The target is a Uma2 family endonuclease from Streptomyces.

Target sequence: MTLAQWAYAAAEVPVYFIADPHAGRCRVFTHPQDGAYKRDLTVTYGEPVDLTDTVLGITLPTDEFPRD

Starting nanobody, numbered sequentially along the chain: DVQLVESGGGLVNPGGSLRLSCAASGRTISTDTIGWFRQAPGKEREFVVAITPGGIPLDAVSLEGRFTISRDNAKNTVYLQINSLRPEDTAVYYCASYRARGGIVIISIGGADYWGQGTLVTVSS

Here is the predicted structure of the unmutated complex.
Amino acid sequence: MTLAQWAYAAAEVPVYFIADPHAGRCRVFTHPQDGAYKRDLTVTYGEPVDLTDTVLGITLPTDEFPRD
Amino acid sequence: DVQLVESGGGLVNPGGSLRLSCAASGRTISTDTIGWFRQAPGKEREFVVAITPGGIPLDAVSLEGRFTISRDNAKNTVYLQINSLRPEDTAVYYCASYRARGGIVIISIGGADYWGQGTLVTVSS
């Protein structure tokens, strides 16, 4: 998939992190489809996020994400 | 020069409604994610809700359906409708803009590309 295919198929960013500095966690939204993000999960900072089933195809560390 | 300007704040009675606006100048925000944060007196700024370029809302936990976000790209503006206002909603409300990097947006206080100056919402008790 090219960058143009991303823009066409999803019209949306494939991955969102929302920082929750209160809890030391972030919410992760992935799999945009039909006007919604179909996957919504909470990840503790310091633990990696598995994005291998997204268009990014990676596991992403959260160690350096802003906590506040 | 890029600016985000919030407006629509004011004094309201409990149970009332307000519509806040986040108007951008100096940059077209149609491809940006716009988030709303709020900061109550004596508290830390906290995430409320965001809207993606495609118009999908991403909300904080426990919004109870009272907060509705929308965008009007022709006016380069994002709106936050707050219904059933309660005294605990009293805060300065800020909008922030975010661009994607590498297919990822990180919505955080420190990660915003631009911040507005804030608009005060006061709900009488």

Every structure here is a model, and every gain, loss or tie in binding is computed rather than measured.

We begin with T52S and A100T, and the resulting nanobody is predicted to bind more tightly than the starting design. In CDR2, Ser52 keeps the threonine's hydrogen bond to target Glu12 and its contact with Tyr16, but gives up Tyr37. In CDR3, Thr100 rests on target Val13 as alanine did, and binder Pro53 now joins it. Perhaps the loops settle more snugly, though we cannot credit either substitution alone. Both carry forward in our incumbent, the best design so far.

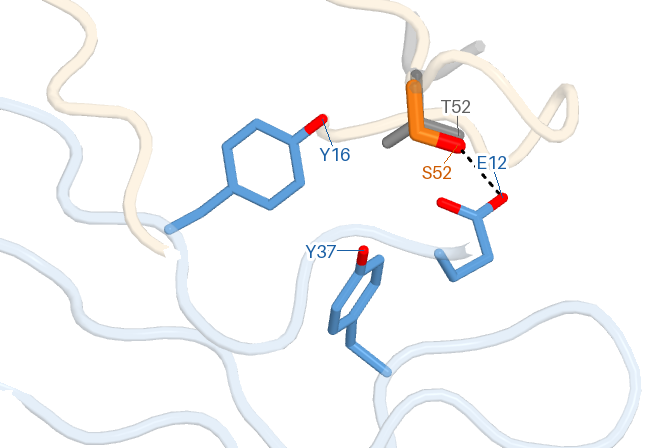
T52S beside target Glu12, Tyr16 and Tyr37, with the old side chain gray, the new one orange and target residues blue. These views use one predicted model apiece and draw its polar contacts as dashes; some don't hold up in repeat predictions, and the text doesn't count them.

Compare L58Q plus V105L with the incumbent, and the computed outcome is strongly negative for binding. Binder Leu58 lay against target Tyr16, Phe29 and Tyr37, while Val105 touched Val13 and Tyr16 and paired its backbone with Val15 and Phe17. The variant cannot be placed reliably. Glutamine may be too polar for that aromatic patch, or leucine may fit the paired strand poorly.

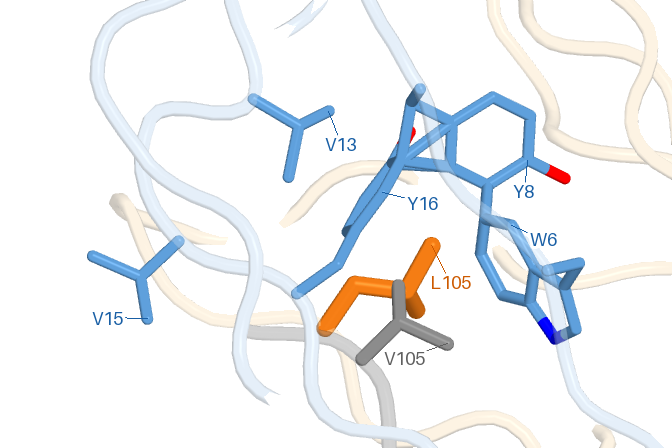
V105L with target Val13, Val15 and Tyr16.

In the S52K, I109V variant, the modelled hold on the target is weaker. Lys52 turns serine's hydrogen bond with target Glu12 into a salt bridge and reaches Tyr37 and the Gly35 backbone. But binder Ile56 loses target Ala36 and Tyr37, and Leu58 loses Phe29. In CDR3, Val109 still touches target Asp68, without isoleucine's backbone hydrogen bond. The salt bridge may not repay the disturbed packing.

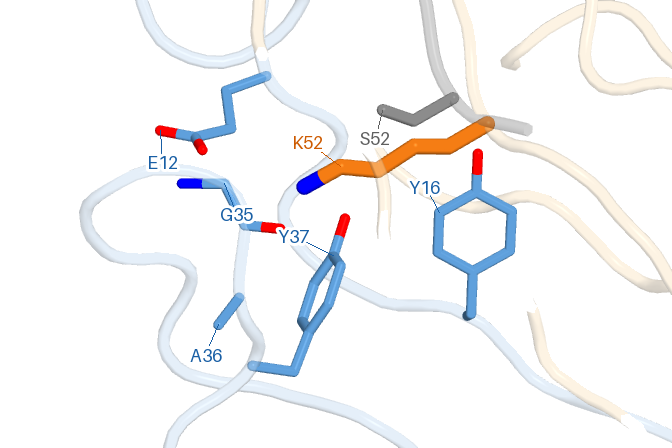
S52K among target Glu12, Tyr16, Gly35 and Tyr37.

The binder with T100N and G111P is predicted to underperform the incumbent badly. Asn100 only grazes target Val13, where threonine sat firmly. Gly111 brushed target Pro66, and proline makes no lasting contact. Binder Ile106 loses Pro66 and Ile109 loses Asp68, an acid that now lies near the binder's own Glu44. Proline's rigid backbone may be redirecting CDR3.

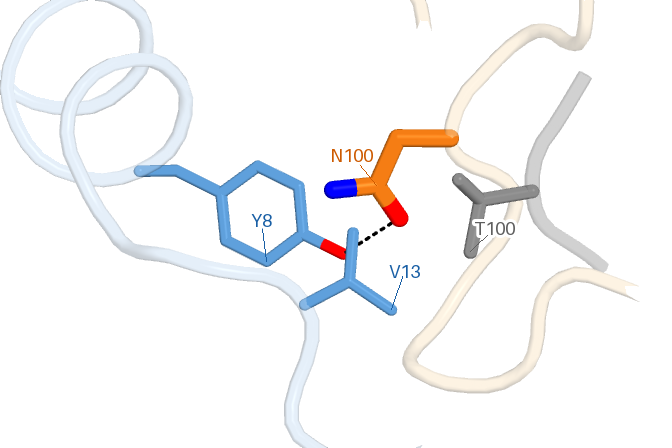
T100N near target Tyr8 and Val13.

After V105Q and G110S, the modelled binder holds on more loosely than the incumbent. Gln105 preserves the backbone pairing and the contact with target Tyr16, but loses Val13. Binder Thr100 also loses Val13, and Ile104 loses Phe17. Ser110 adds a hydrogen bond to target Asp68 beyond glycine's backbone one, which apparently cannot offset the lost hydrophobic contact.

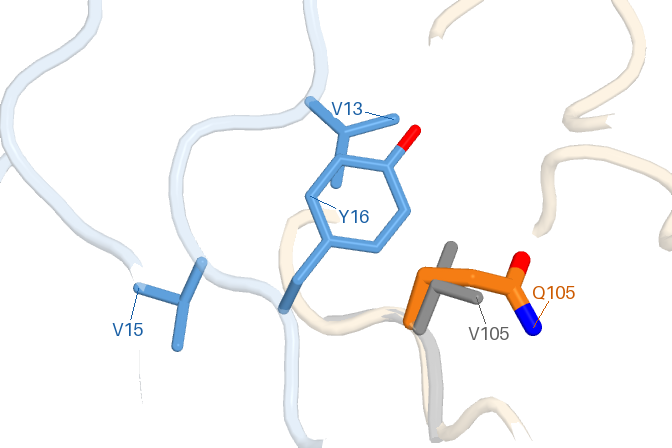
V105Q beside target Val13, Val15 and Tyr16.

Predicted affinity for the G110H variant stays about the same. Glycine's backbone bond to target Asp68 gives way to a histidine ring against Pro21 and Pro66. Meanwhile binder Ile106 leaves Pro66 and Ile109 leaves Asp68. It looks like an even trade, and the incumbent stays.

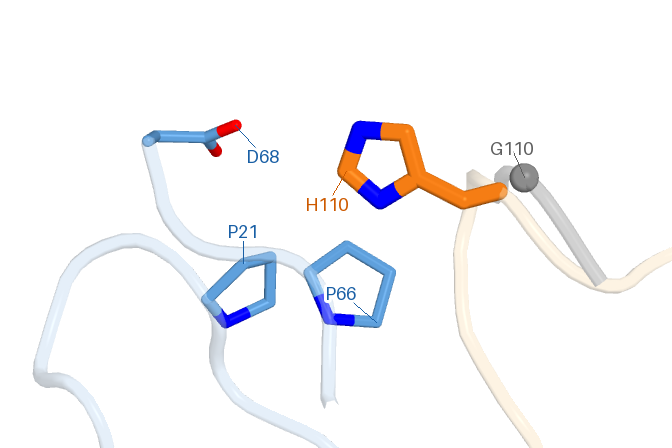
G110H with target Pro21, Pro66 and Asp68.

Now take L58I with G102Y, which is predicted to bind about as tightly as the incumbent. Ile58 keeps leucine's aromatic partners and adds target Ile18, so this patch seems to accept another aliphatic shape. Tyr102 in CDR3, like glycine, hardly reaches target Leu56. Neither substitution is kept.

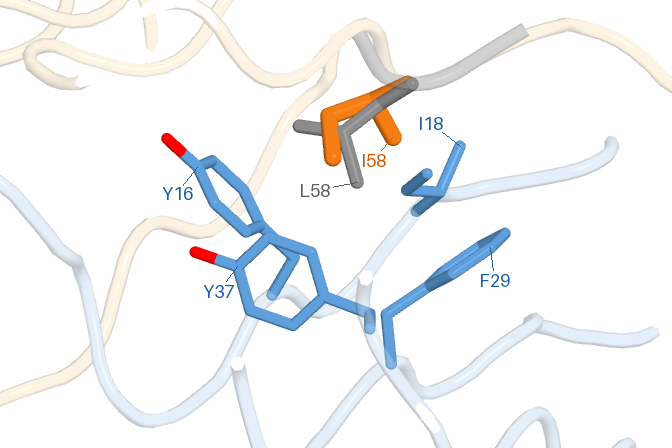
L58I against target Tyr16, Ile18, Phe29 and Tyr37.

For I106E with I107F, the computed outcome is sharply negative. Binder Ile106 nestled against target Phe17, Phe65 and Pro66. Ile107 touched Tyr16 and Ile18 and paired its backbone with Phe17 and Ala19. No dependable bound arrangement emerges, so we can only infer that burying a charge is costly, that the larger ring crowds the strand, or both.

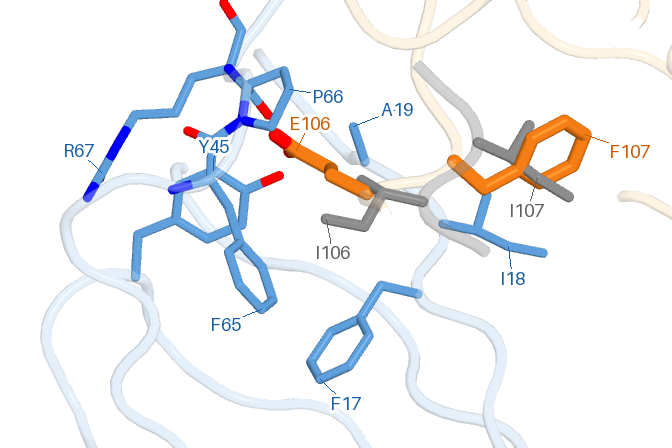
I106E and I107F laid onto the earlier design's pose, near target Phe17, Ile18, Ala19 and Phe65.

In the T33Y, G103Y variant, the predicted hold is much weaker. Thr33 in CDR1 leaned on target Tyr16 and hydrogen bonded to it, and Gly103 in CDR3 bonded backbone to backbone with Val15. The variant's position is uncertain, but either site may lack room for tyrosine.

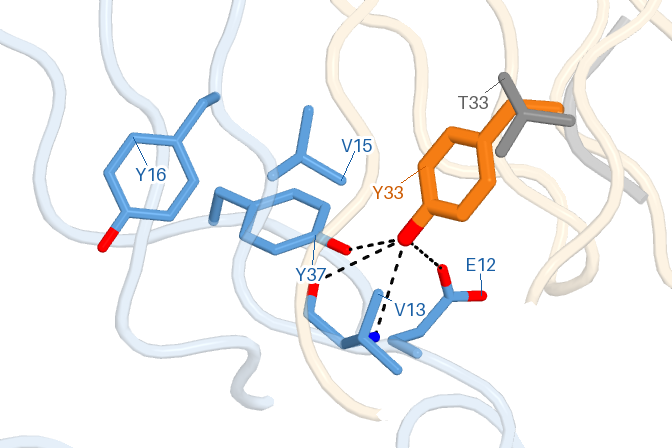
T33Y near target Glu12, Val13, Tyr16 and Tyr37.

The binder with V105F and S108E falls far short of the incumbent in the predictions. Again there is no trustworthy placement. Phenylalanine may overfill valine's place by target Val13 and Tyr16. Binder Ser108 only skimmed target Ala19, Pro66 and Asp68, and a glutamate there could be repelled by that aspartate.

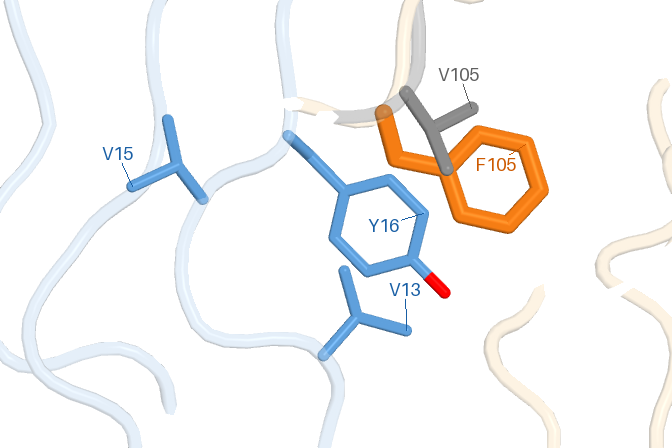
V105F beside target Val13, Val15 and Tyr16.

After S108G and G110H, the binder is expected to hold on more tightly than the incumbent. Gly108 only brushes target Ala19. His110 meets Pro21 and Pro66 as it did alone, but now also touches and hydrogen bonds to Asp68. Binder Ile106 again loses Pro66, Ile109 shifts from Asp68 to Pro21, and framework Glu44 gains a hydrogen bond to target His22. Since G110H alone was neutral, glycine's flexibility may let the histidine seat better, although we have not seen S108G by itself. Both carry forward.

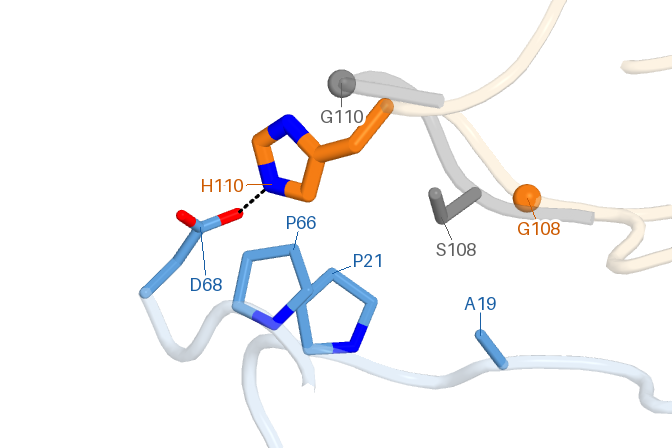
S108G and G110H with target Ala19, Pro21, Pro66 and Asp68.

Predicted affinity for the I56L, I106L variant drops steeply. Ile56 in CDR2 fitted against target Glu12, Gly35, Ala36 and Tyr37, and Ile106 against Phe17 and Phe65. With leucines, no convincing complex forms. Size and hydrophobicity hardly change, so branching may matter at one or both sites. Isoleucine branches next to the backbone, which suits an extended strand.

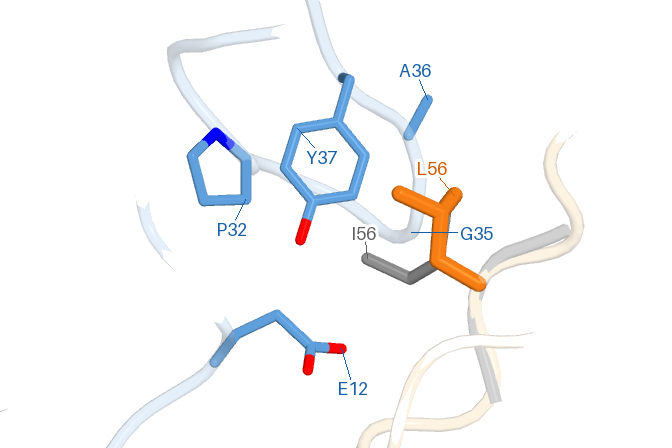
I56L laid onto the earlier design's pose, near target Glu12, Gly35, Ala36 and Tyr37.

Next is G111F, and the result is a tighter predicted binder than the incumbent. Glycine had no stable contact, whereas phenylalanine lies against target Ala19, Phe65 and Pro66. Binder Ile104 also gains target Leu60. This substitution earns the credit alone, probably by covering hydrophobic surface, which proline here did not do. It joins the incumbent.

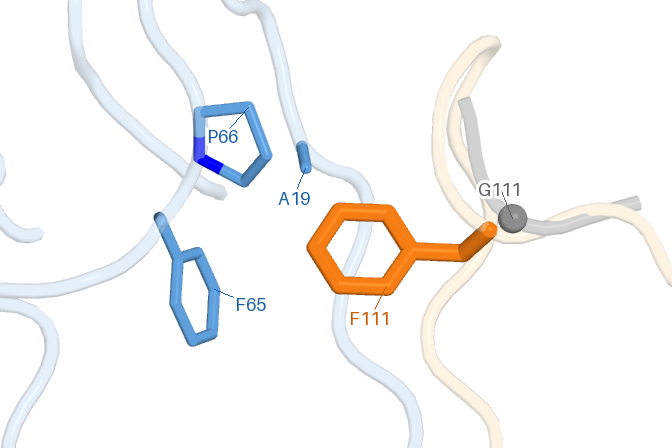
G111F against target Ala19, Phe65 and Pro66.

For G103I with H110L, the computed outcome is strongly negative. Ile103 keeps the backbone bond to target Val15 and adds Pro14, Val55 and Leu56. Leu110 retains Pro66 but loses histidine's hold on Pro21 and Asp68, including the hydrogen bond. Binder Ile104 trades target Leu60 for Val15, Ile109 loses Pro21, and Phe111 loses Phe65. The added bulk may displace the loop, or the missing histidine may loosen it.

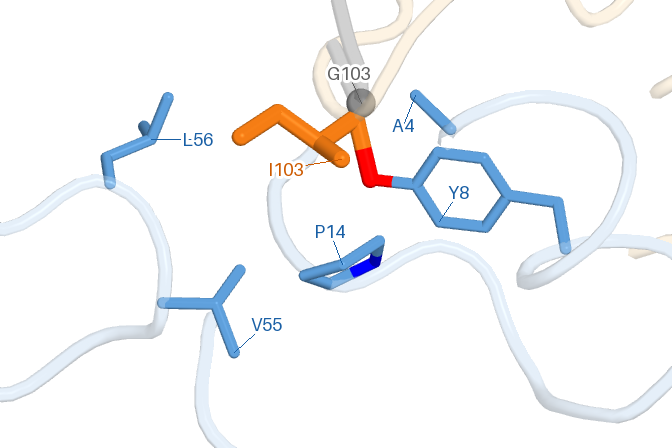
G103I near target Pro14, Val55 and Leu56.

In the L58V variant, the modelled hold is essentially unchanged. Valine keeps target Tyr16 and Phe29 and exchanges Tyr37 for Ile18, so a shorter aliphatic side chain seems adequate. The incumbent keeps leucine.

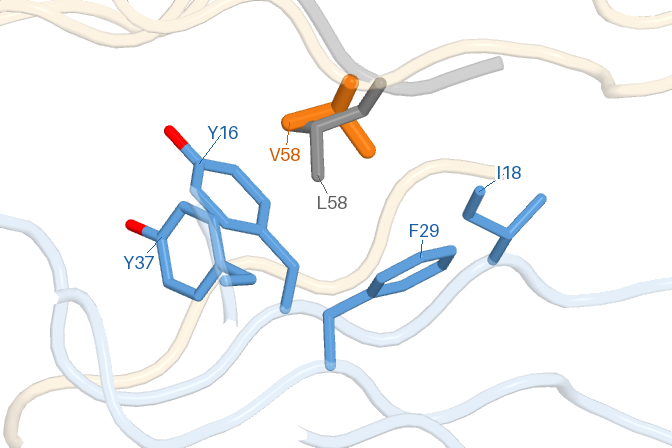
L58V with target Tyr16, Ile18, Phe29 and Tyr37.

The binder with S52D and G103L is predicted to trail the incumbent by a wide margin. Asp52 still touches target Tyr16, but hydrogen bonds to Tyr37 instead of Glu12, whose like charge may repel it. Binder Pro53 loses target Val13. Leu103 keeps the backbone bond and adds Pro14 and Leu56, while Ile104 gains Val15. Those extra contacts do not rescue the pair.

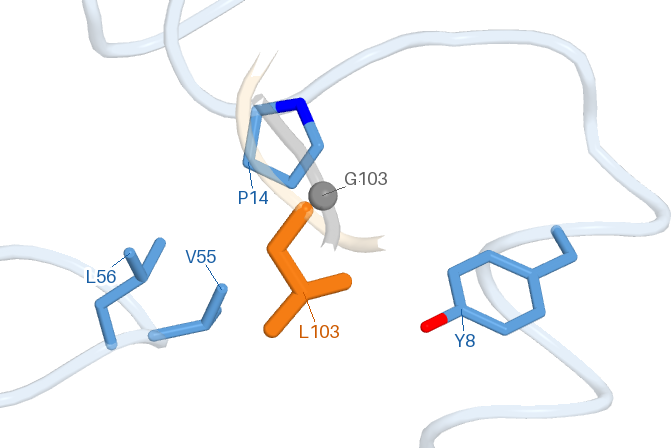
G103L near target Pro14, Val55 and Leu56.

The best design therefore carries T52S, A100T, S108G, G110H and G111F. It is predicted to bind far better than the start, with a confidently modelled interface.

Final sequence: DVQLVESGGGLVNPGGSLRLSCAASGRTISTDTIGWFRQAPGKEREFVVAISPGGIPLDAVSLEGRFTISRDNAKNTVYLQINSLRPEDTAVYYCASYRTRGGIVIIGIHFADYWGQGTLVTVSS

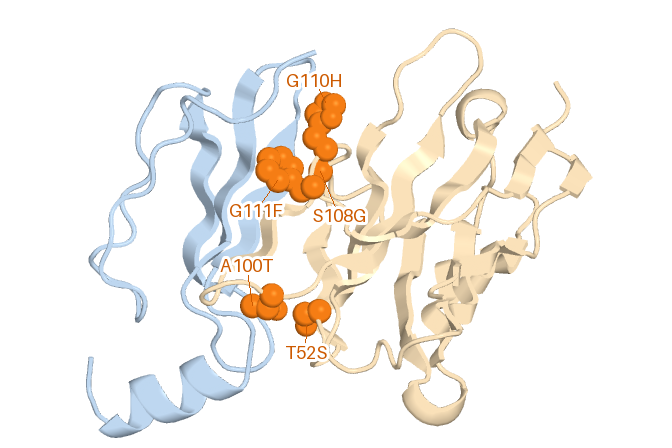
The whole final complex, with the target pale blue, the binder pale orange and side chains that differ from the start as orange spheres.

So what does this target want? The predictions favor a CDR3 that pairs its backbone with target Val15, Phe17 and Ala19, using glycine at binder position 103 and branched hydrophobic residues from Ile104 through Val105 and Ile106 to Ile107. Further along, they favor flexible Gly108 together with His110 at target Asp68, and aromatic Phe111 against Phe65 and Pro66.

Around target Tyr16, they favor small hydroxyl side chains at binder positions 33 and 52, isoleucine at 56, and leucine, isoleucine or valine at 58, with Thr100 nearby on target Val13.

They argue against bulk at binder positions 33 and 103, charge at 52, 106 or 108, glutamine at 58, proline at 111, and reshaping Ile56 or residues 105 to 107. Those warnings come from paired substitutions, so blame for any single one remains an inference.